The site posed the problem of covering an uneven, largely oily surface of strands and loops, where aliphatic and aromatic side chains lay among backbone polar groups and a few charges. The target was an MD-2-related lipid-recognition protein-like sequence from Apocrita, possibly one domain of the full protein.

Target sequence: MPSIPIPSPYLSGLSALVFSLTSYHLTPRHATRMTSSSILFFATILLTVNADVVQWKPCPTEPNTPSFCEINEVRVNPCKEAAQGKACNLKKGEDAKISFDFTPKFTSSKLESRAYWANQLVDLPLMGMKTDACKDGTACPINKDAKNTYTINLPISKKYPVRPFDVKWKLWNVEKEEEACCFIFQIKLVK

The starting design, a helical minibinder of 65 residues: QEEEEYQKILKKIEELFKQNDDKNFLKILLFILEFMMSQSSDKELRRKIKRFIKKIRKKIRLKSQ

The two are predicted to dock like this:
Amino acid sequence: MPSIPIPSPYLSGLSALVFSLTSYHLTPRHATRMTSSSILFFATILLTVNADVVQWKPCPTEPNTPSFCEINEVRVNPCKEAAQGKACNLKKGEDAKISFDFTPKFTSSKLESRAYWANQLVDLPLMGMKTDACKDGTACPINKDAKNTYTINLPISKKYPVRPFDVKWKLWNVEKEEEACCFIFQIKLVK
Amino acid sequence: QEEEEYQKILKKIEELFKQNDDKNFLKILLFILEFMMSQSSDKELRRKIKRFIKKIRKKIRLKSQ
Repeated sequence: MPSIPIPSPYLSGLSALVFSLTSYHLTPRHATRMTSSSILFFATILLTVNADVVQWKPCPTEPNTPSFCEINEVRVNPCKEAAQGKACNLKKGEDAKISFDFTPKFTSSKLESRAYWANQLVDLPLMGMKTDACKDGTACPINKDAKNTYTINLPISKKYPVRPFDVKWKLWNVEKEEEACCFIFQIKLVK
Repeated sequence: QEEEEYQKILKKIEELFKQNDDKNFLKILLFILEFMMSQSSDKELRRKIKRFIKKIRKKIRLKSQ
């Protein structure tokens, strides 16, 4: 498999650091006391570097709907399961950190964000979220074609059932709601 | 505002209930309604949801006979 420098939701990137694994004597000069164990340690760390990067899919759209946003990467912490392409186990009553990089095709100074428990029939909004994304998620204004990061703590209510969920996340321009970023990822709520 | 979203979802569930009476589909609707009630503190909305849950449970019981 060629090393993929461009992030893909279904692929992990191993490109530049794989060279480091094969050339012990060519390691960085600033690591003058590094040993073979140190190189193996870096290789182990590299294999887990993307542990919080989760698989995601775009939200369903109607035909001929323009795309207003590219999602570059989605990260969930804690999520040991992400290294194996599995849904995150999130404990009820604890916080999870959700972060994603996005490139909007619109400019906005007023953004709203919501997460939903998605199912086949309806999207149920998570209650109690901070929804002003300019205050509690990303720096505004966001500019067309500029990459941004959204980060928020998501409290997991003890009242939620223990089961798998699809989580849909939307971030949108308050002044023009079709201008939105949207993606879906899977979790499993646990005790 | 979150209450308004739950009212819209409840209307959508009522429409779905009219369109499909498959037992497994009705159990999915029950899960959604029970989830919504666990997250809502609005007394009027909770009362509406409880009534609808009873209606769906009755239909499931009749289909199991």

Structures and outcomes alike were computed, not measured, with each effect judged by comparing predicted interfaces. Each variant was built on, and compared with, the best design so far, called the reference. Every swap was in the binder, which met the target through helices 1 and 2.

I32V shortened a helix 2 side chain that lay against target N119, L121, V122 and L124. Once the swap was made, the binder was predicted to hold the target more loosely, and the starting design remained the reference. V32 reached V122 and L124 but neither N119 nor L121. The extra carbon of isoleucine probably helped it span this stretch of the target.

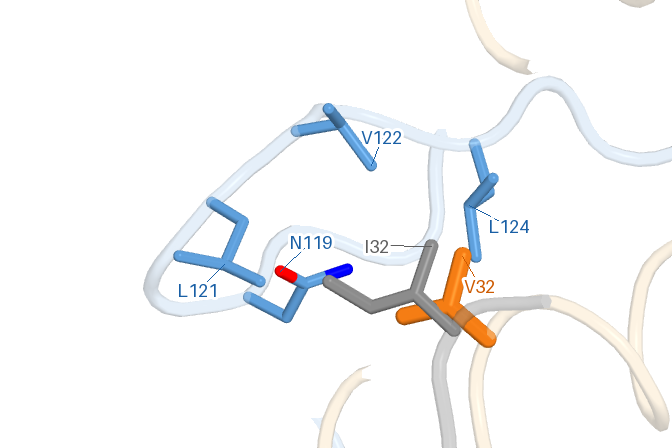
I32V beside target N119, L121, V122 and L124, with the old side chain gray, the new one orange and target residues blue. In every panel, a dashed line is a polar contact in that particular model; the text follows the consensus of the predictions, so the two can differ.

I28E and F31N made two helix 2 positions polar. I28 had rested on target L121, and F31 on target P161, R163 and F165. Predicted affinity turned out higher, and the pair entered the reference. E28 only grazed target W117, N119 and L121, and N31 only grazed W117. Elsewhere, binder Y6 gained target L124, I9 gained P125 and Q39 gained L126, while binder I32 lost L124 and K12 lost its hydrogen bond to the L121 backbone. The benefit may have come from the helices settling differently, though neither swap could be credited alone.

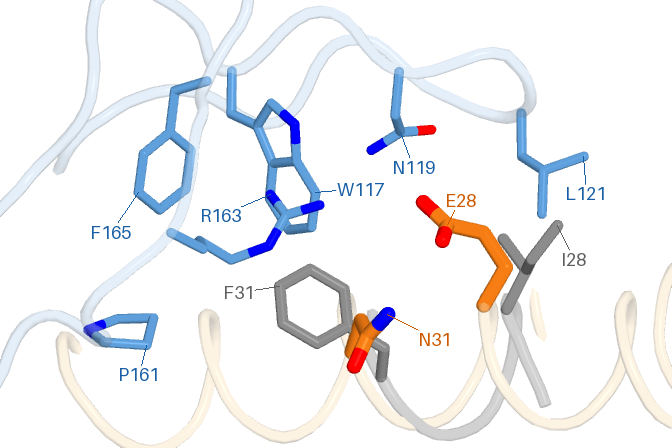
I28E and F31N with target W117, N119, L121, P161, R163 and F165.

F25Y and L29Q, also on helix 2, changed a residue that leaned on target L121 and one that merely brushed it. The prediction was that this binder might well bind much as before, so the reference stood. Y25 still leaned on L121 and Q29 still brushed it, suggesting that this edge could accept some polarity without profiting from it.

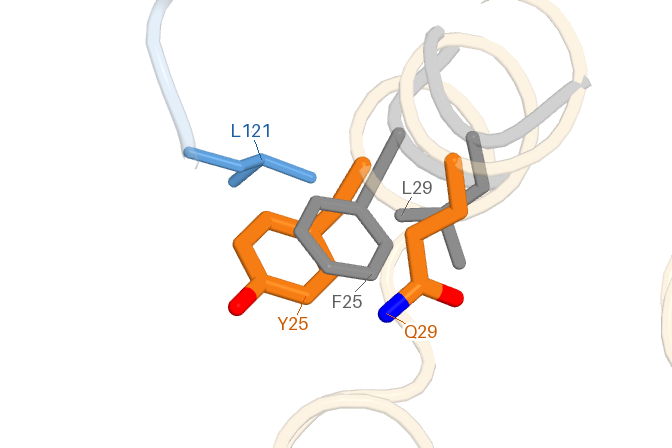
F25Y and L29Q near target L121.

Y6W enlarged a helix 1 ring that touched target L124, P125 and M127 and hydrogen-bonded to the P125 backbone. With it in place, the modelled binder fell far short of the reference. W6 kept P125 and M127 but lost L124 and the hydrogen bond. Helix 2 contacts also shifted, with binder F35 and Q39 both leaving target L126. The bulkier indole probably could not sit where the phenol had.

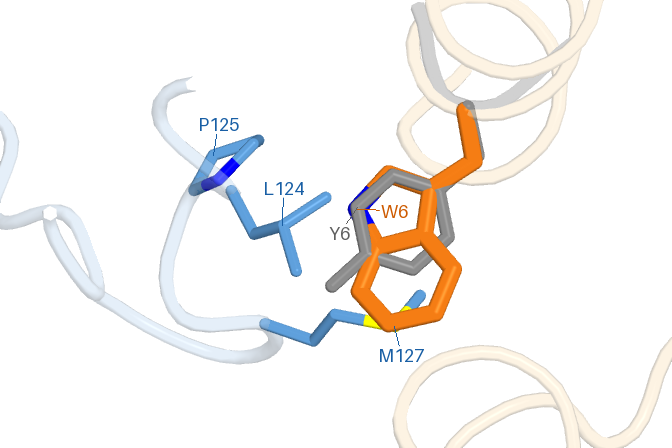
Y6W with target L124, P125 and M127.

S38I replaced a small polar residue of helix 2 that touched target K159. The variant was a stronger predicted hit and became the reference. I38 kept K159 and added target Y160. A branched hydrocarbon plausibly covered the lysine's aliphatic stem and the neighboring ring better than serine could.

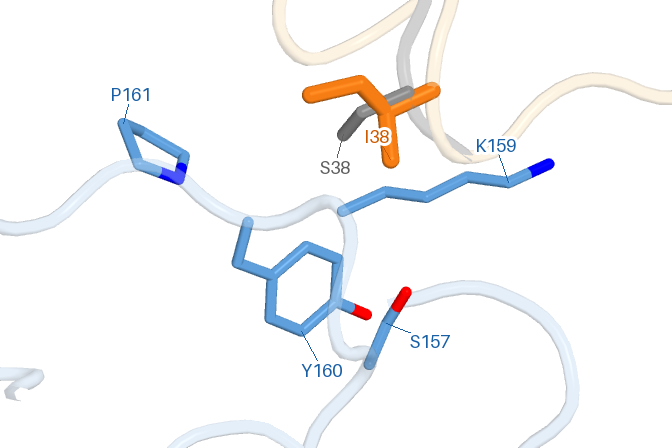
S38I with target S157, K159, Y160 and P161.

Y6M and Q39V came together. Y6 had held target L124, P125 and M127, with its hydrogen bond to P125. Q39, on helix 2, had lain against target L126, M127 and Y160 and hydrogen-bonded to Y160 and the backbone of P125 and M127. In silico, affinity declined relative to the reference. M6 touched only P125, and V39 only M127 and Y160. Neither side chain could donate a hydrogen bond, a likely cost that could not be divided between them.

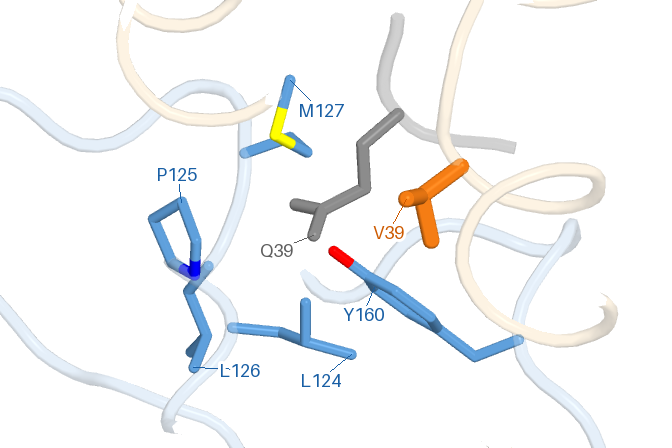
Q39V with target L124, P125, L126, M127 and Y160.

Y6W and Q39F changed the same two residues, both hydrogen-bonded to the target backbone around P125. With both introduced, the binder was expected to bind far more loosely. This time W6 did bond to the P125 backbone, yet it again missed L124. F39 lay against target W117, Y160 and F165 with none of the glutamine's hydrogen bonds. Since Y6W had fared very poorly alone, the share of Q39F was unclear, but keeping that one bond at position 6 was not enough here.

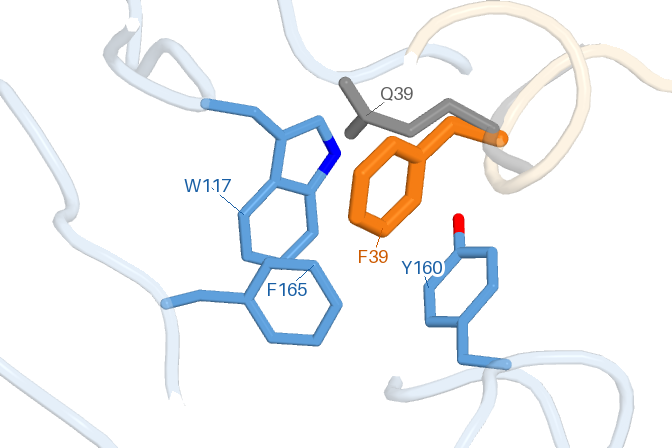
Q39F with target W117, Y160 and F165, the old binder laid onto the new pose.

M36F put a ring on helix 2 where methionine had touched target L124. The computation suggested that the binder might well bind less avidly. F36 kept L124 and added target M127, but binder E2 lost M127, and Y6 lost both L124 and its backbone hydrogen bond. The rigid ring seemed to win its contact by crowding helix 1.

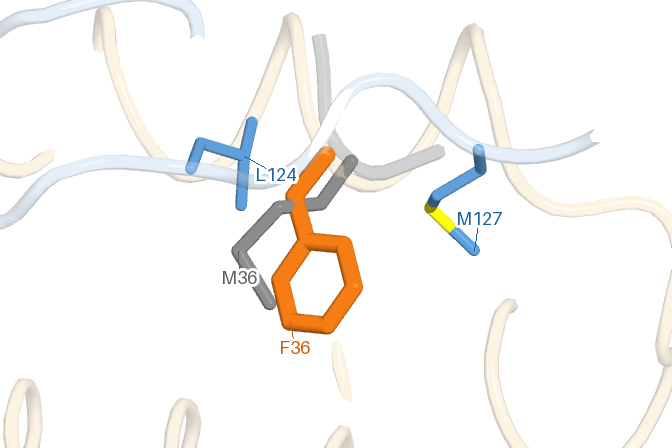
M36F with target L124 and M127.

E2F was paired with F35A. On helix 1, E2 had formed a salt bridge with target R114 and touched M127. On helix 2, F35 had nestled among target W117, L124, L126, Y160, P161 and F165. With these swaps, the binder greatly underperformed the reference in prediction. F2 lay on target R114, P125 and M127, while A35 retained only W117. Emptying the hydrophobic patch was the likelier cause, although the swaps were not separated.

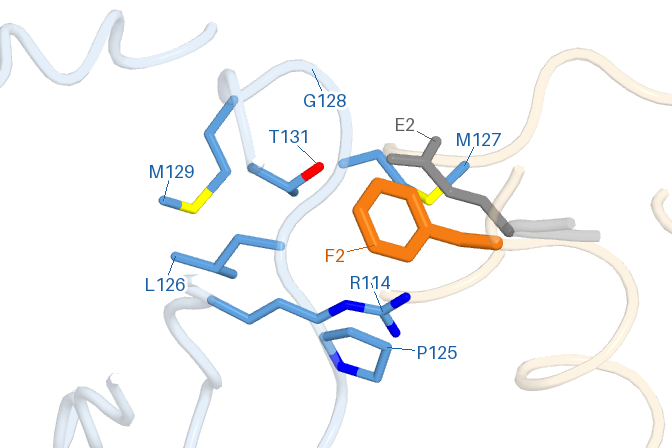
E2F with target R114, P125, M127 and nearby residues.

E5P and M36Q replaced a helix 1 glutamate salt-bridged to target R114 and the methionine on target L124. This was a much weaker computed hit than the reference. P5 scarcely reached target P125, and binder Y6 no longer lay against that residue, though Q36 stayed on L124. Proline, which lacks a backbone NH, may have distorted helix 1, and an amide may have been a poor partner for leucine.

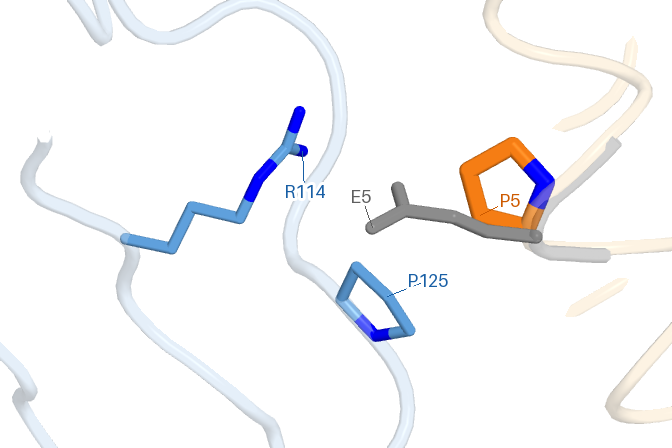
E5P with target R114 and P125.

E2D and Y6N shortened two helix 1 residues, the first paired with target R114 and touching M127, the second spread over L124, P125 and M127. In silico, affinity dropped steeply. D2 preserved both contacts, but N6 made only glancing contact with M127, and binder E5 lost its salt bridge to R114. That pattern pointed to the missing tyrosine ring without proving it responsible.

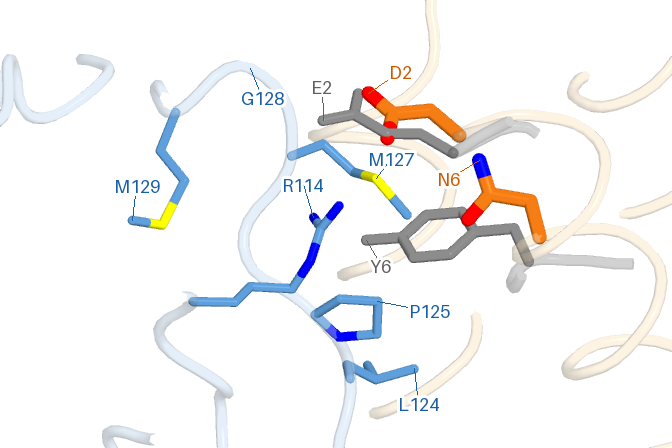
E2D and Y6N with target R114, L124, P125, M127, G128 and M129.

L29K and F35W altered a residue at the fringe of target L121 and the phenylalanine in the patch around target W117, Y160 and F165. Once both were made, modelled binding was far looser. K29 now rested on L121. W35 kept the old partners except L126, while binder I32 lost W117 and Q39 lost its hydrogen bond to Y160. An oversized ring may have displaced its neighbors, but these modest contact changes did not fully explain so large a fall.

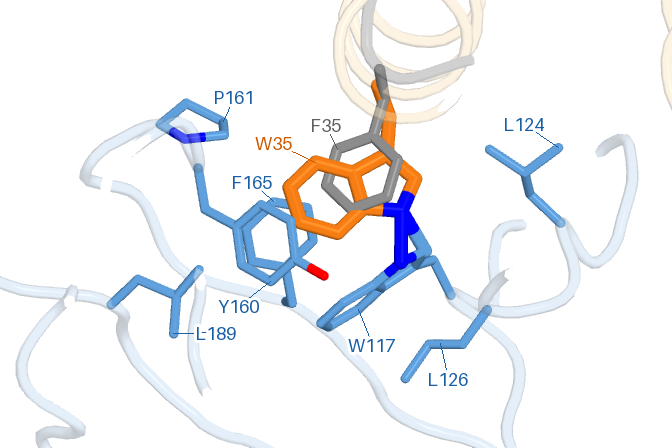
F35W with target W117, L124, L126, Y160, P161, F165 and L189.

E2K reversed the charge of the residue that paired with target R114 and touched M127. Predicted affinity turned out essentially unchanged, and the reference kept E2. K2 gave up the salt bridge, stayed on M127 and hydrogen-bonded to the backbone of target M129. Either the new bond compensated, or the salt bridge was worth little, as is common for ion pairs exposed to water.

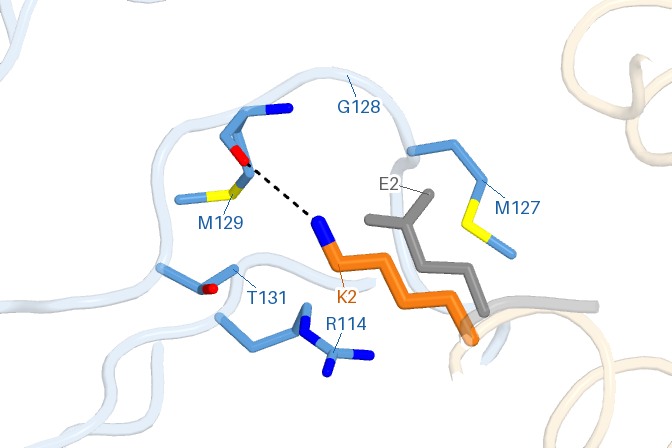
E2K with target R114, M127, G128, M129 and T131.

I38L and I49L exchanged two isoleucines for their isomer. I38 had covered target K159 and Y160, whereas I49, on helix 3, had no consistent contact with the target. By prediction, this binder might well bind far less avidly. L38 only skimmed target K159 and P161, L49 remained out of contact, and binder F35 lost L126. The position of the branch at 38 may have mattered, though an effect of I49L on the binder's own fold could not be excluded.

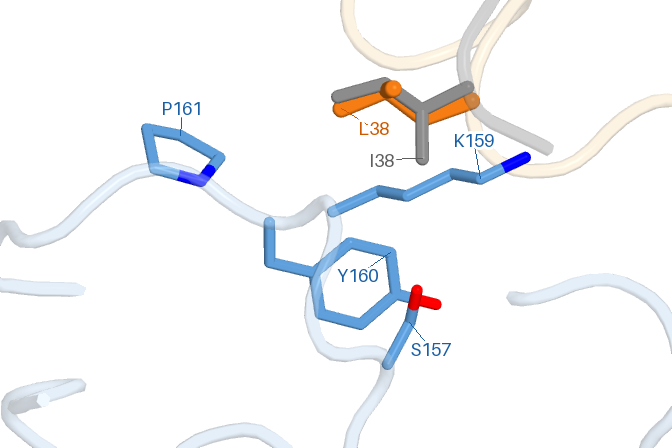
I38L with target S157, K159, Y160 and P161.

E5R and F35L changed a salt-bridge partner of target R114 and the ring in the hydrophobic patch. With the pair in place, the modelled binder trailed the reference. R5 lay against R114, bringing like charges close. L35 held target W117, L124, Y160 and F165 but missed L126 and P161. Repulsion and thinner coverage of the patch could each have contributed.

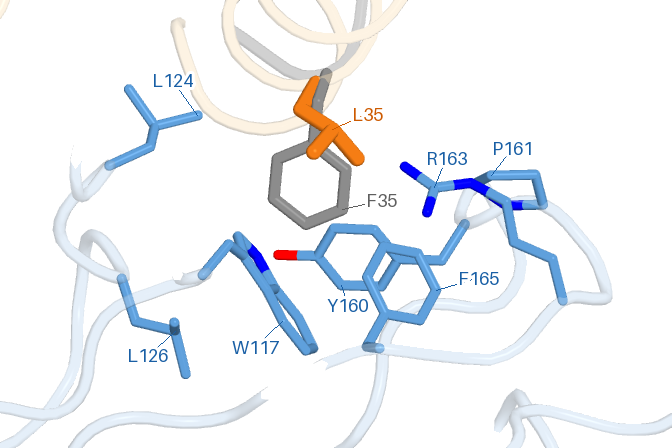
F35L with target W117, L124, L126, Y160, P161, R163 and F165.

E2F and I9F placed two rings on helix 1, where E2 had engaged target R114 and M127 and I9 had sat on target V122, L124 and P125. The result was a far weaker predicted hit. F2 touched R114, M127 and T131 of the target without a salt bridge, and F9 added target D123 to the old partners. The contacts did not explain the loss, although excess bulk was one possibility.

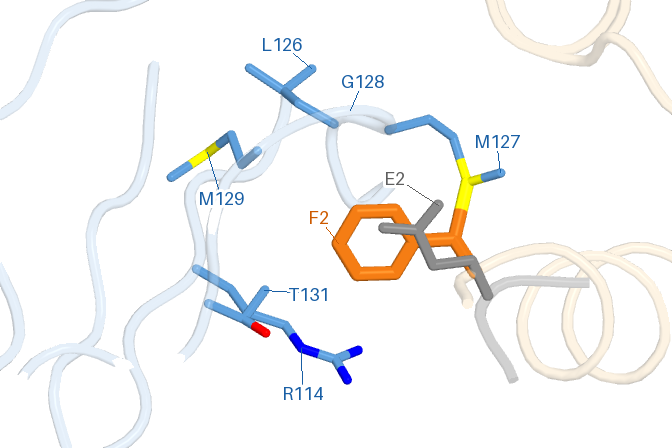
E2F with target R114, L126, M127, G128, M129 and T131.

E5M and N31A replaced the glutamate bridged to target R114 and the asparagine that grazed target W117. In silico, affinity improved, and this variant became the reference. M5 stretched across target R114, P125 and M127, while A31 still hardly met W117. Binder I32 regained L124, and F35 lost L126. A flexible nonpolar chain plausibly gained more than the salt bridge had supplied, but alanine, which favors helices, might also have helped.

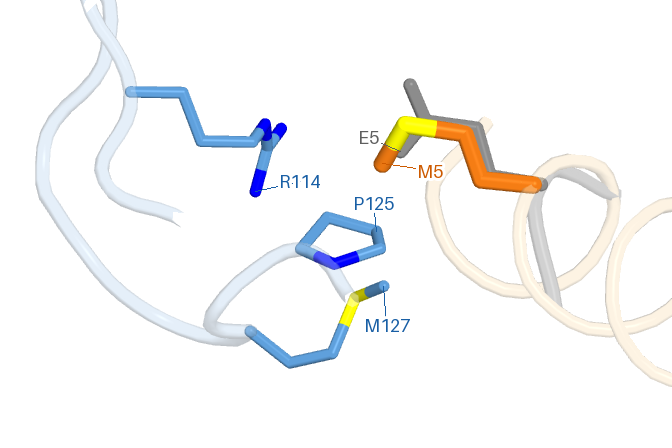
E5M with target R114, P125 and M127.

M5L and F35E changed that methionine, on target R114, P125 and M127, and the phenylalanine, on target W117, L124, Y160, P161 and F165. With both introduced, the binder was predicted to bind much more loosely. L5 reached only P125. E35 formed a salt bridge with target R163 but left the hydrophobic patch, and binder I32 lost W117 and L124. The ion pair probably could not repay the lost nonpolar contact at the two positions.

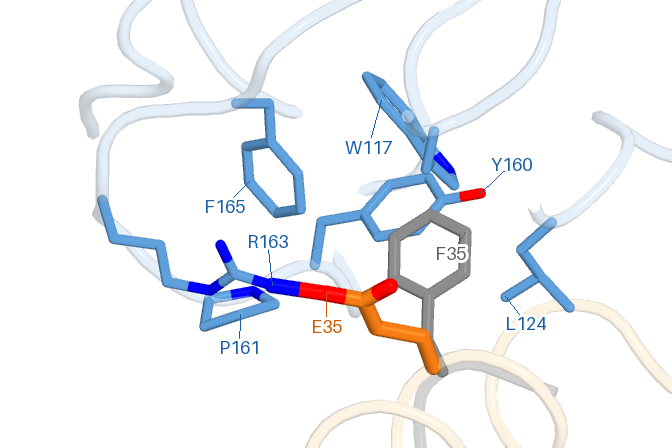
F35E with target W117, L124, Y160, P161, R163 and F165.

The best design overall carried E5M, I28E, F31A (by way of N31) and S38I. It was predicted to bind far better than the start, and its interface was modelled with confidence.

Final sequence: QEEEMYQKILKKIEELFKQNDDKNFLKELLAILEFMMIQSSDKELRRKIKRFIKKIRKKIRLKSQ

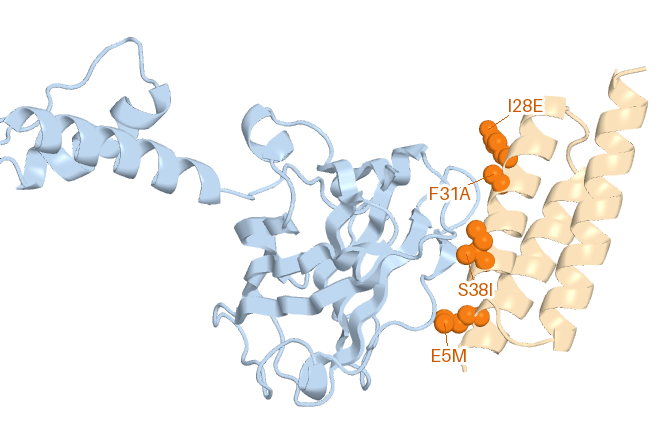
The whole final complex, with the target pale blue, the binder pale orange and side chains that differ from the start as orange spheres.

The predictions favored a binder that covered the target from L121 to M127, along with the patch formed by W117, Y160, P161 and F165, using closely fitted, mostly nonpolar side chains. On helix 2, that meant phenylalanine at 35 in the patch, isoleucine at 32 spanning target N119 to L124, methionine at 36 on L124, and isoleucine at 38 on K159 and Y160. On helix 1, it meant methionine at 5, tyrosine at 6 and isoleucine at 9 around target P125. Binder Y6 and Q39 supplied hydrogen bonds to the target backbone. The preferences at 6, 32 and 36, and for isoleucine over serine at 38, rested on single swaps, while the others were inferred from pairs.

The edges appeared more permissive: position 2 accepted lysine, 25 and 29 accepted more polar residues together, and 28 and 31 did not need large hydrophobic groups. The predictions disfavored variants with added ring bulk at 6, 9, 35 or 36, a smaller side chain at 32 or 35, a charge at 35, proline or arginine at 5, or no hydrogen-bonding group at 39. On this target, an extra contact or salt bridge was not expected to pay if it unseated the residues already fitted to the hydrophobic surface.